A helical minibinder against a WHG domain

The starting design is a 64-residue minibinder that lays its third helix across the helices of its target, a WHG domain-containing protein from Actinomycetes. Everything said here about binding comes from computed structures, and neither the structures nor the outcomes have been measured.

Target: MDATYATPGTPYERILKAAEAYVRFAAERPHQFRLLADPPNEPGALPGVADLVERHNDKLAAAINDGIADGTINPHLDPTTTATVLWAAMNGVLALHWRADRLRTDDTQVRGFVAAMTELVSAGLRRR

Starting design: SMTKEEFIEALMDADSPEEIEEIIERYMEENGEDLDEDEVKDLAEMVSGQLSFMDFFIELIKKL

A model of the two together, with the target as the first chain:
């Protein structure tokens, strides 16, 4: 079970804890991560994965829409498109850990890339 | 007893790691030795992973 959820403190610390849990999942369960992020091209390789991803991305899109409605998020963003982009971006960053060539990242580099993505995404979401 | 489809639906509706653990426990109890335990573990871990992804961006949005 993910033990990182209960760190009281700054919002930044909670963000890092959630990111750490997903990083740990990708590192410790690479097969499952790959099925979520880049499934095989065979039809029906894992039933229900698309439904799982879609439902969770819809919850994220709803949160983005709420932020648009309350004025915190850029209203020119499409919530569904944005949620999909965030999902793909996070998975792309984590997938670098798996490369078999010199572009492979270690755990320290992955955390650095997640931190950079957090800053870029925050700037992109914020109403300007 | 809970089908695989019902299991997946229940996991998708879970709002916490504790709920996920309860759903997994029930599914394994009801389906016992007829299950591929590795497949059940794989599904549960994918859901937990996806929740962590969602929590990350939800918390980020809260900080804006």
């Amino acid at each position: 079970m993910d033990a990182t959820y209960a760190t009281p403190g700054t919002p930044y610390e909670r963000i890092l804890k959630a990111a750490e849990a997903y990083v740990r999942f990708a590192a410790e369960r690479p097969h499952q991560f790959r099925l979520l992020a880049d499934p095989p091209n065979e039809p029906g390789a894992l039933p229900g994965v698309a439904d799982l991803v879609e439902r969770h991305n819809d919850k994220l899109a709803a949160a983005i829409n709420d932020g648009i409605a309350d004025g915190t998020i850029n209203p020119h963003l499409d919530p569904t498109t944005t949620a999909t982009v965030l999902w793909a971006a996070m998975n792309g960053v984590l997938a670098l850990h798996w490369r078999a060539d010199r572009l492979r990242t270690d755990d320290t580099q992955v955390r650095g890339f997640v931190a950079a993505m957090t800053e870029l995404v925050s700037a992109g979401l914020r109403r300007r | 007893s809970m089908t695989k489809e019902e299991f997946i639906e229940a996991l998708m509706d879970a709002d916490s790691p504790e709920e996920i653990e309860e759903i997994i426990e029930r599914y394994m109890e009801e389906n016992g030795e007829d299950l591929d335990e590795d497949e059940v573990k794989d599904l549960a871990e994918m859901v937990s992973g996806q929740l962590s992804f969602m929590d990350f961006f939800i918390e980020l949005i809260k900080k804006l």

Along the binder's third helix, F53, F56, F57 and L60 meet a largely hydrophobic surface that includes target I15, Y22, L86, M90 and V121. Binder E45 and E59 form salt bridges with target R29 and R14, while the first helix rests against target D51, L52 and R55. Each round edits the baseline, the best design so far.

The first round pairs M12I with S52G and is predicted to improve binding. In the first helix, binder I12 keeps methionine's packing on target D51, L52 and R55 and adds G48, though a backbone hydrogen bond to target K59 goes. Binder G52 only grazes target A21 and Y22, where serine packed. Either edit could be responsible, and both enter the baseline.

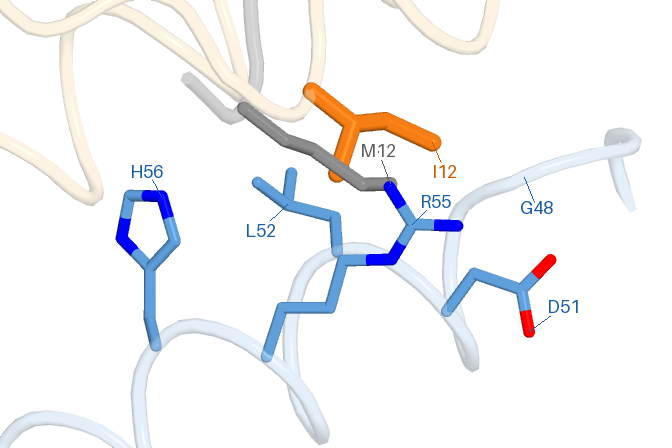
M12I near target G48, D51, L52 and R55, with the old side chain gray, the new one orange and target residues blue. Only one of the repeated predictions is pictured each time, with dashes for its possible hydrogen bonds; the description keeps to bonds found in a majority of the models.

G49W with F53W is predicted to weaken binding greatly, leaving no reliable pose. Binder G49 lay just against target Y22 and F25, and F53 was enclosed by target Y22, L60, L86, W87 and M90. Two bulky indole rings probably demand more room than this surface offers. The baseline stands.

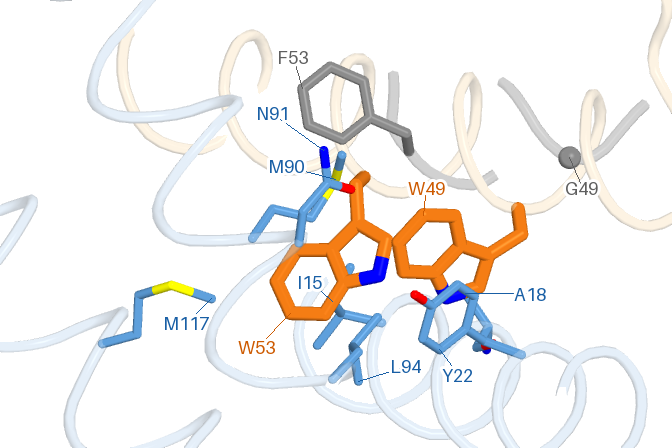
F53W and G49W with target A18, Y22, M90 and L94.

Combining F53Y and K63L is predicted to impair binding severely, and the model cannot place the binder with confidence. Tyrosine would bring a hydroxyl into a hydrophobic pocket, a costly burial without a hydrogen-bond partner. Leucine replaces a lysine that packed on target P11 and I15. Their effects cannot be separated, and neither is kept.

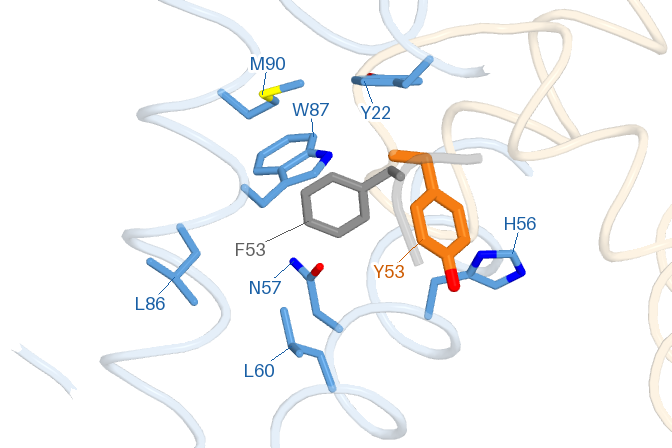
F53Y, laid onto the earlier design's pose, among target Y22, L60, L86, W87 and M90.

Next come E39F and L43I, which are predicted to weaken binding. Binder E39 packed on P47 in a target loop, whereas phenylalanine finds no lasting partner. Position 43 makes no steady contact before or after. Hydrogen bonds from the binder to target Q32 and Y22 also disappear, so the added hydrophobic surface seems to buy nothing. Both edits are dropped.

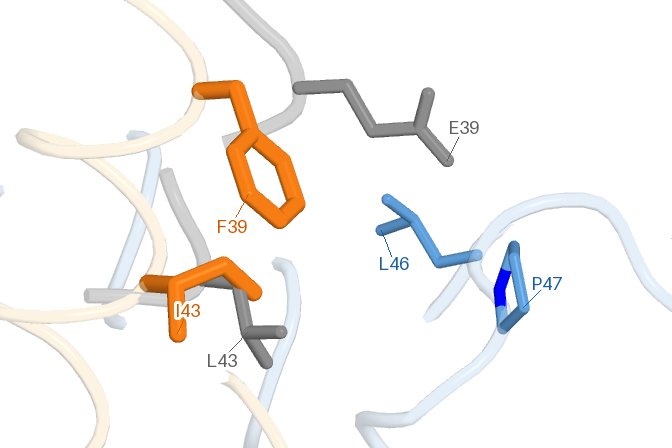
E39F and L43I beside target L46 and P47.

F53L together with K63N is predicted to strengthen binding. Binder L53 retains target Y22 and M90 but loses L60, L86 and W87, which hardly explains a gain. Binder N63 still packs on target P11 and I15, and it removes a positive charge that sat close to target R14. Relief of that repulsion is a plausible cause. The pair joins the baseline.

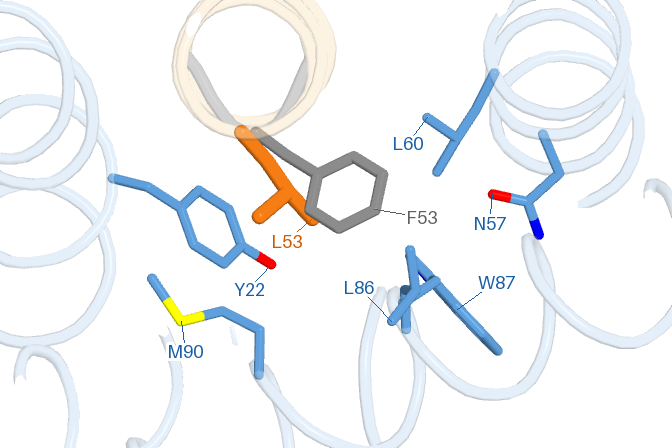
F53L among target Y22, L60, L86, W87 and M90.

With E45V and M46F, the design is predicted to bind far more weakly. Valine gives up binder E45's salt bridge to target R29 and hydrogen bond to Q32. Phenylalanine keeps target L36 and reaches L52, but loses methionine's contacts with Q32, L35 and V49. The whole pose shifts, perhaps because a charged anchor is gone and a rigid ring must be accommodated. The baseline is unchanged.

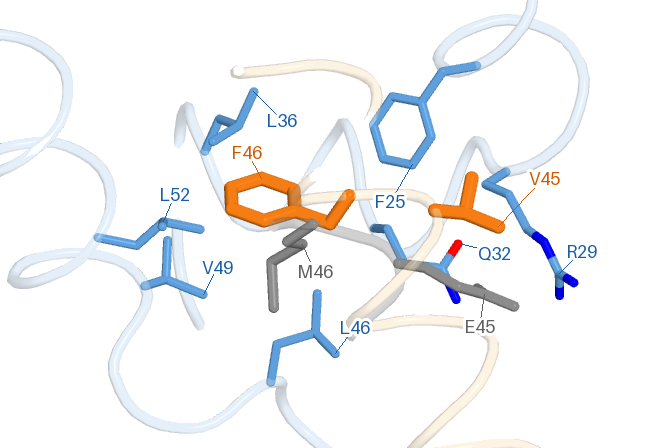
M46F and E45V with target R29, Q32, L35, L36 and L52.

The edits E9Y and F57L are predicted to impair binding sharply. Binder Y9 replaces an acid near target D51 with packing and a hydrogen bond, and binder L57 touches target L60 and L86 just as phenylalanine did. These contacts do not explain the result, although the smaller leucine may fill its space less well. Neither edit is retained.

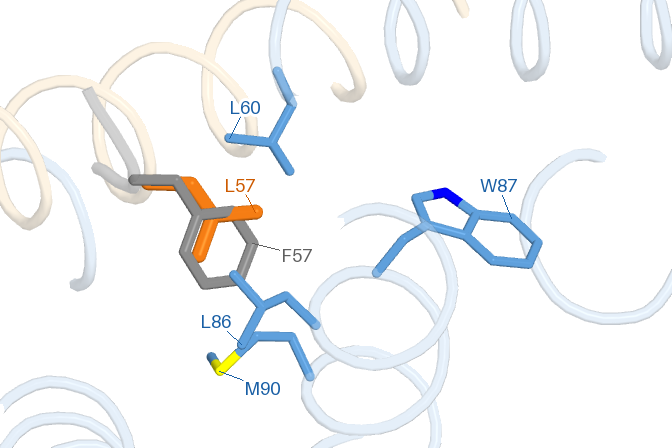
F57L beside target L60, L86, W87 and M90.

A round with F56L and L60M is predicted to weaken binding drastically, and no dependable pose emerges. Binder F56 covered target I15, A18, A19, M90 and M117, while binder L60 lay on I15, T118, V121 and S122. Both replacements are hydrophobic, which suggests that shape matters here as well as greasiness. The baseline stays.

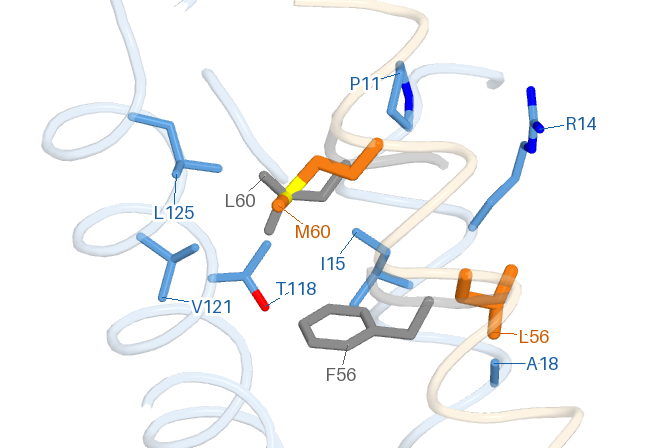
F56L and L60M near target I15, A18, T118 and V121.

Made together, D13E, E45D, M46V and L53F are predicted to improve binding. Binder E13 and D45 preserve the salt bridges to target R55 and R29. The compact binder V46 packs on target Q32, L36 and L46, and nearby binder D42 gains target L35 and L46. The restored F53 again reaches target L60, L86 and W87, and binder Q50 gains a hydrogen bond to W87. Refilling that pocket may help, but no edit is isolated, and all four are carried forward.

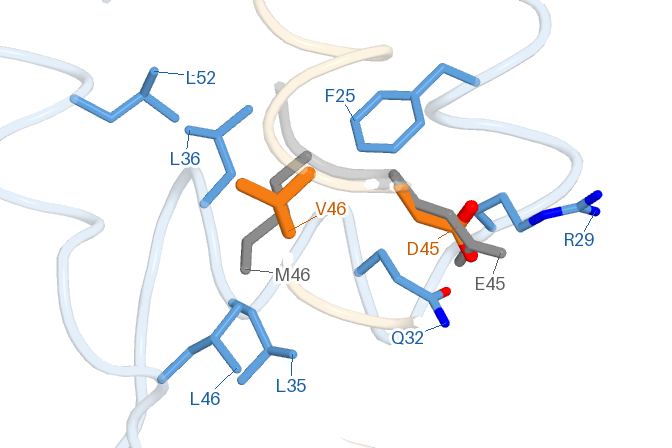
M46V and E45D with target R29, Q32, L36 and L46.

D45E plus V46E is predicted to impair binding heavily, with no trustworthy pose. Glutamate at binder position 45 paired with target R29 in earlier baselines, so suspicion falls on V46E. It would push a charge against target L36 and L46, where valine supplied nonpolar packing. Both edits are discarded.

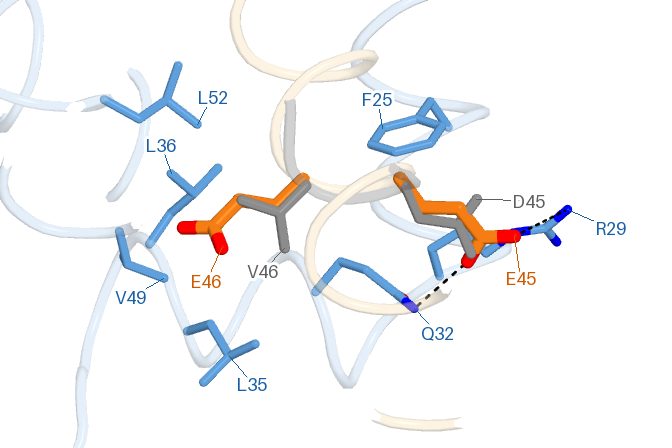
V46E and D45E near target R29, Q32, L35 and L36.

Introducing G52M and M54L is predicted to weaken binding. Binder M52 packs on target A21, Y22 and F25, a patch where glycine made only glancing contact. Binder L54 keeps target H56 and L60 and adds K59. The extra contacts do not account for the decline, and touching more of the target need not mean fitting it better. The baseline holds.

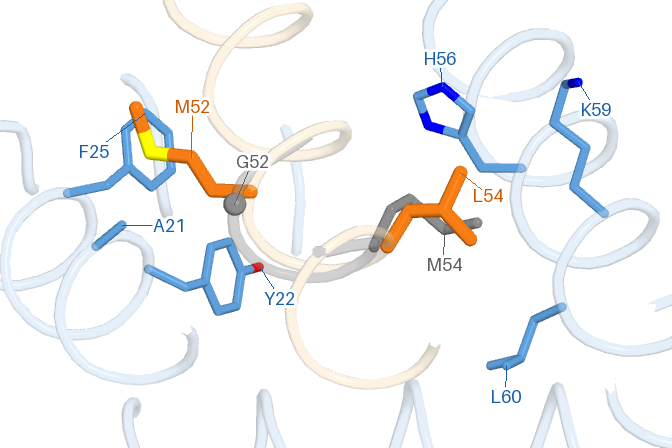
M54L and G52M with target A21, Y22, F25, H56, K59 and L60.

The combination of E9W, I12K, D55W and L60S is predicted to weaken binding profoundly, and the binder has no convincing placement. It removes binder E9's salt bridge to target R55 and puts a lysine near that same arginine. It also adds bulk where binder D55 skimmed target A18, and trades a leucine packed on target I15, T118 and V121 for a small polar serine. Any of these could hurt, and none is adopted.

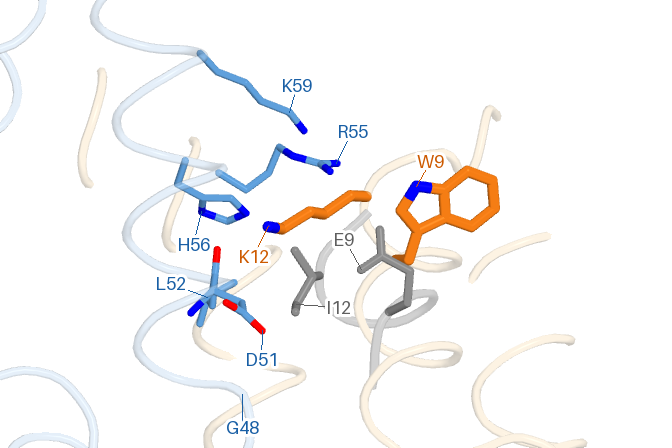
I12K and E9W, laid onto the earlier design's pose, near target D51, L52 and R55.

For L43R with Q50W, the prediction is greatly impaired binding and no settled pose. Binder L43 now rests on target L46, an unpromising neighbour for a charge. Binder Q50 fitted among target L36, L52 and H56 while hydrogen bonding to W87, an arrangement that tryptophan is unlikely to reproduce. The baseline remains.

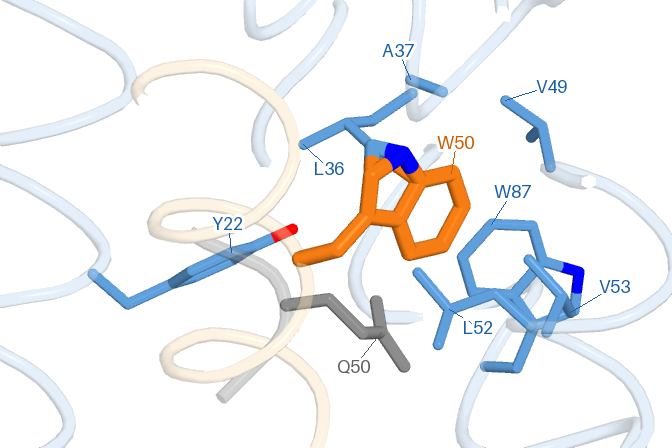
Q50W among target Y22, L36, L52 and W87.

D42E, V46I, G49F and F57M are jointly predicted to impair binding by a wide margin. Binder E42 switches its hydrogen bond from target Q32 to H31, and I46 exchanges target L36 and L46 for L35 and V49. Binder F49 packs broadly, including on target Y22, F25 and F33, while M57 keeps target L60 and L86. Binder F56 and N63 lose contacts farther along, hinting that bulk at position 49 unseats the helix. The set is rejected.

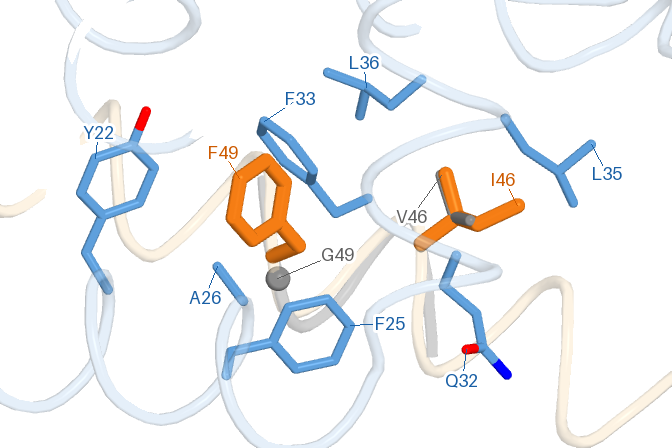
V46I and G49F with target Y22, F25, Q32, F33, L35 and L36.

The conservative pair E13Q and Q50N is predicted to weaken binding substantially. Neutral binder Q13 loses the salt bridge to target R55 and only brushes K59. The shorter binder N50 hydrogen bonds to target H56 and W87 but no longer packs on L52. Lost charge, lost reach or both may outweigh the new hydrogen bond, and the baseline is kept.

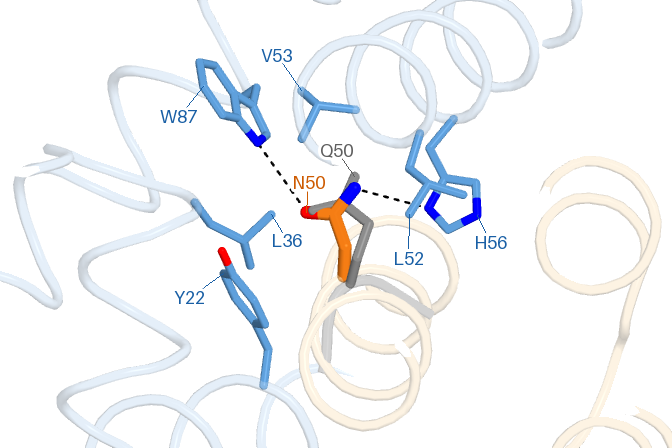
Q50N near target L36, L52, H56 and W87.

Changing E39L, E59Q, L60F and L64S at once is predicted to impair binding markedly, and the pose becomes uncertain. The edits replace the binder's contact with target P47, neutralize its partner for target R14, enlarge the side chain facing target V121, and remove the leucine covering target I73, S122 and L125. The blame cannot be divided, and none is carried forward.

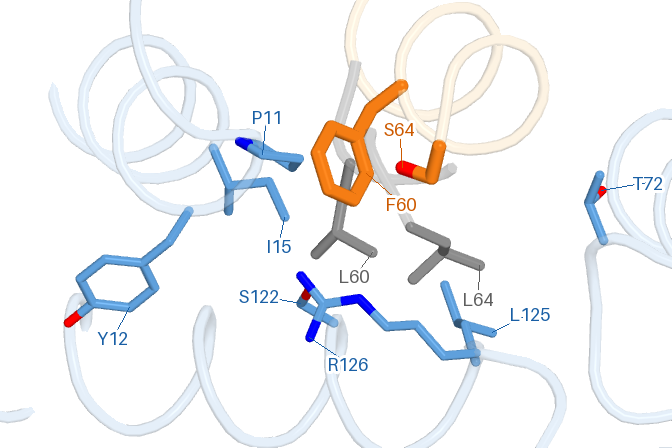
L60F and L64S near target P11, I15, S122 and L125.

The best design overall comes from the ninth round. It differs from the start by M12I, D13E, E45D, M46V, S52G and K63N, and is predicted to bind far more strongly, with a confidently modelled interface.

Final design: SMTKEEFIEALIEADSPEEIEEIIERYMEENGEDLDEDEVKDLADVVSGQLGFMDFFIELIKNL

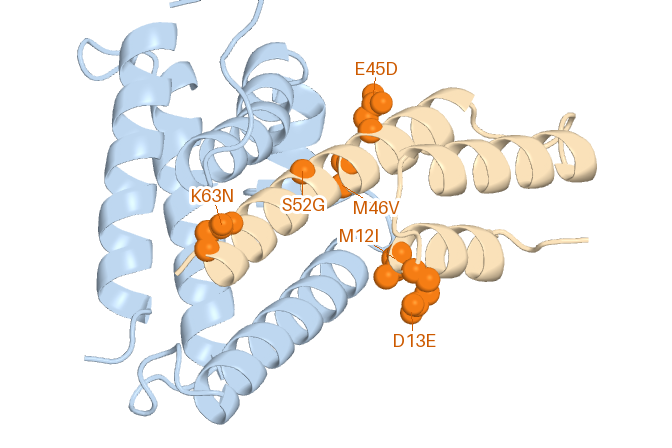
The final complex, with the target pale blue, the binder pale orange and side chains that differ from the start as orange spheres.

For this target, the predictions favor a helix with a closely fitted hydrophobic face, though every preference is inferred from grouped edits. Binder F53, F56, F57 and L60 form its core, extended by L64. Position 53 accepts leucine as well as phenylalanine, whereas every design altering 56, 57 or 60 fares much worse. Valine at binder position 46 and isoleucine at 12 supply compact nonpolar packing, and glutamine at 50 combines reach with a hydrogen bond to target W87.

Around that core, the predictions favor acids facing the target's arginines: binder positions 9 and 13 for R55, 45 for R29 and 59 for R14, with neutral asparagine at 63. They favor keeping binder positions 49 and 52 small. The changes to avoid are tryptophan in the tight middle of the helix, charges or hydroxyls in hydrophobic sites, and trading a salt bridge for additional packing.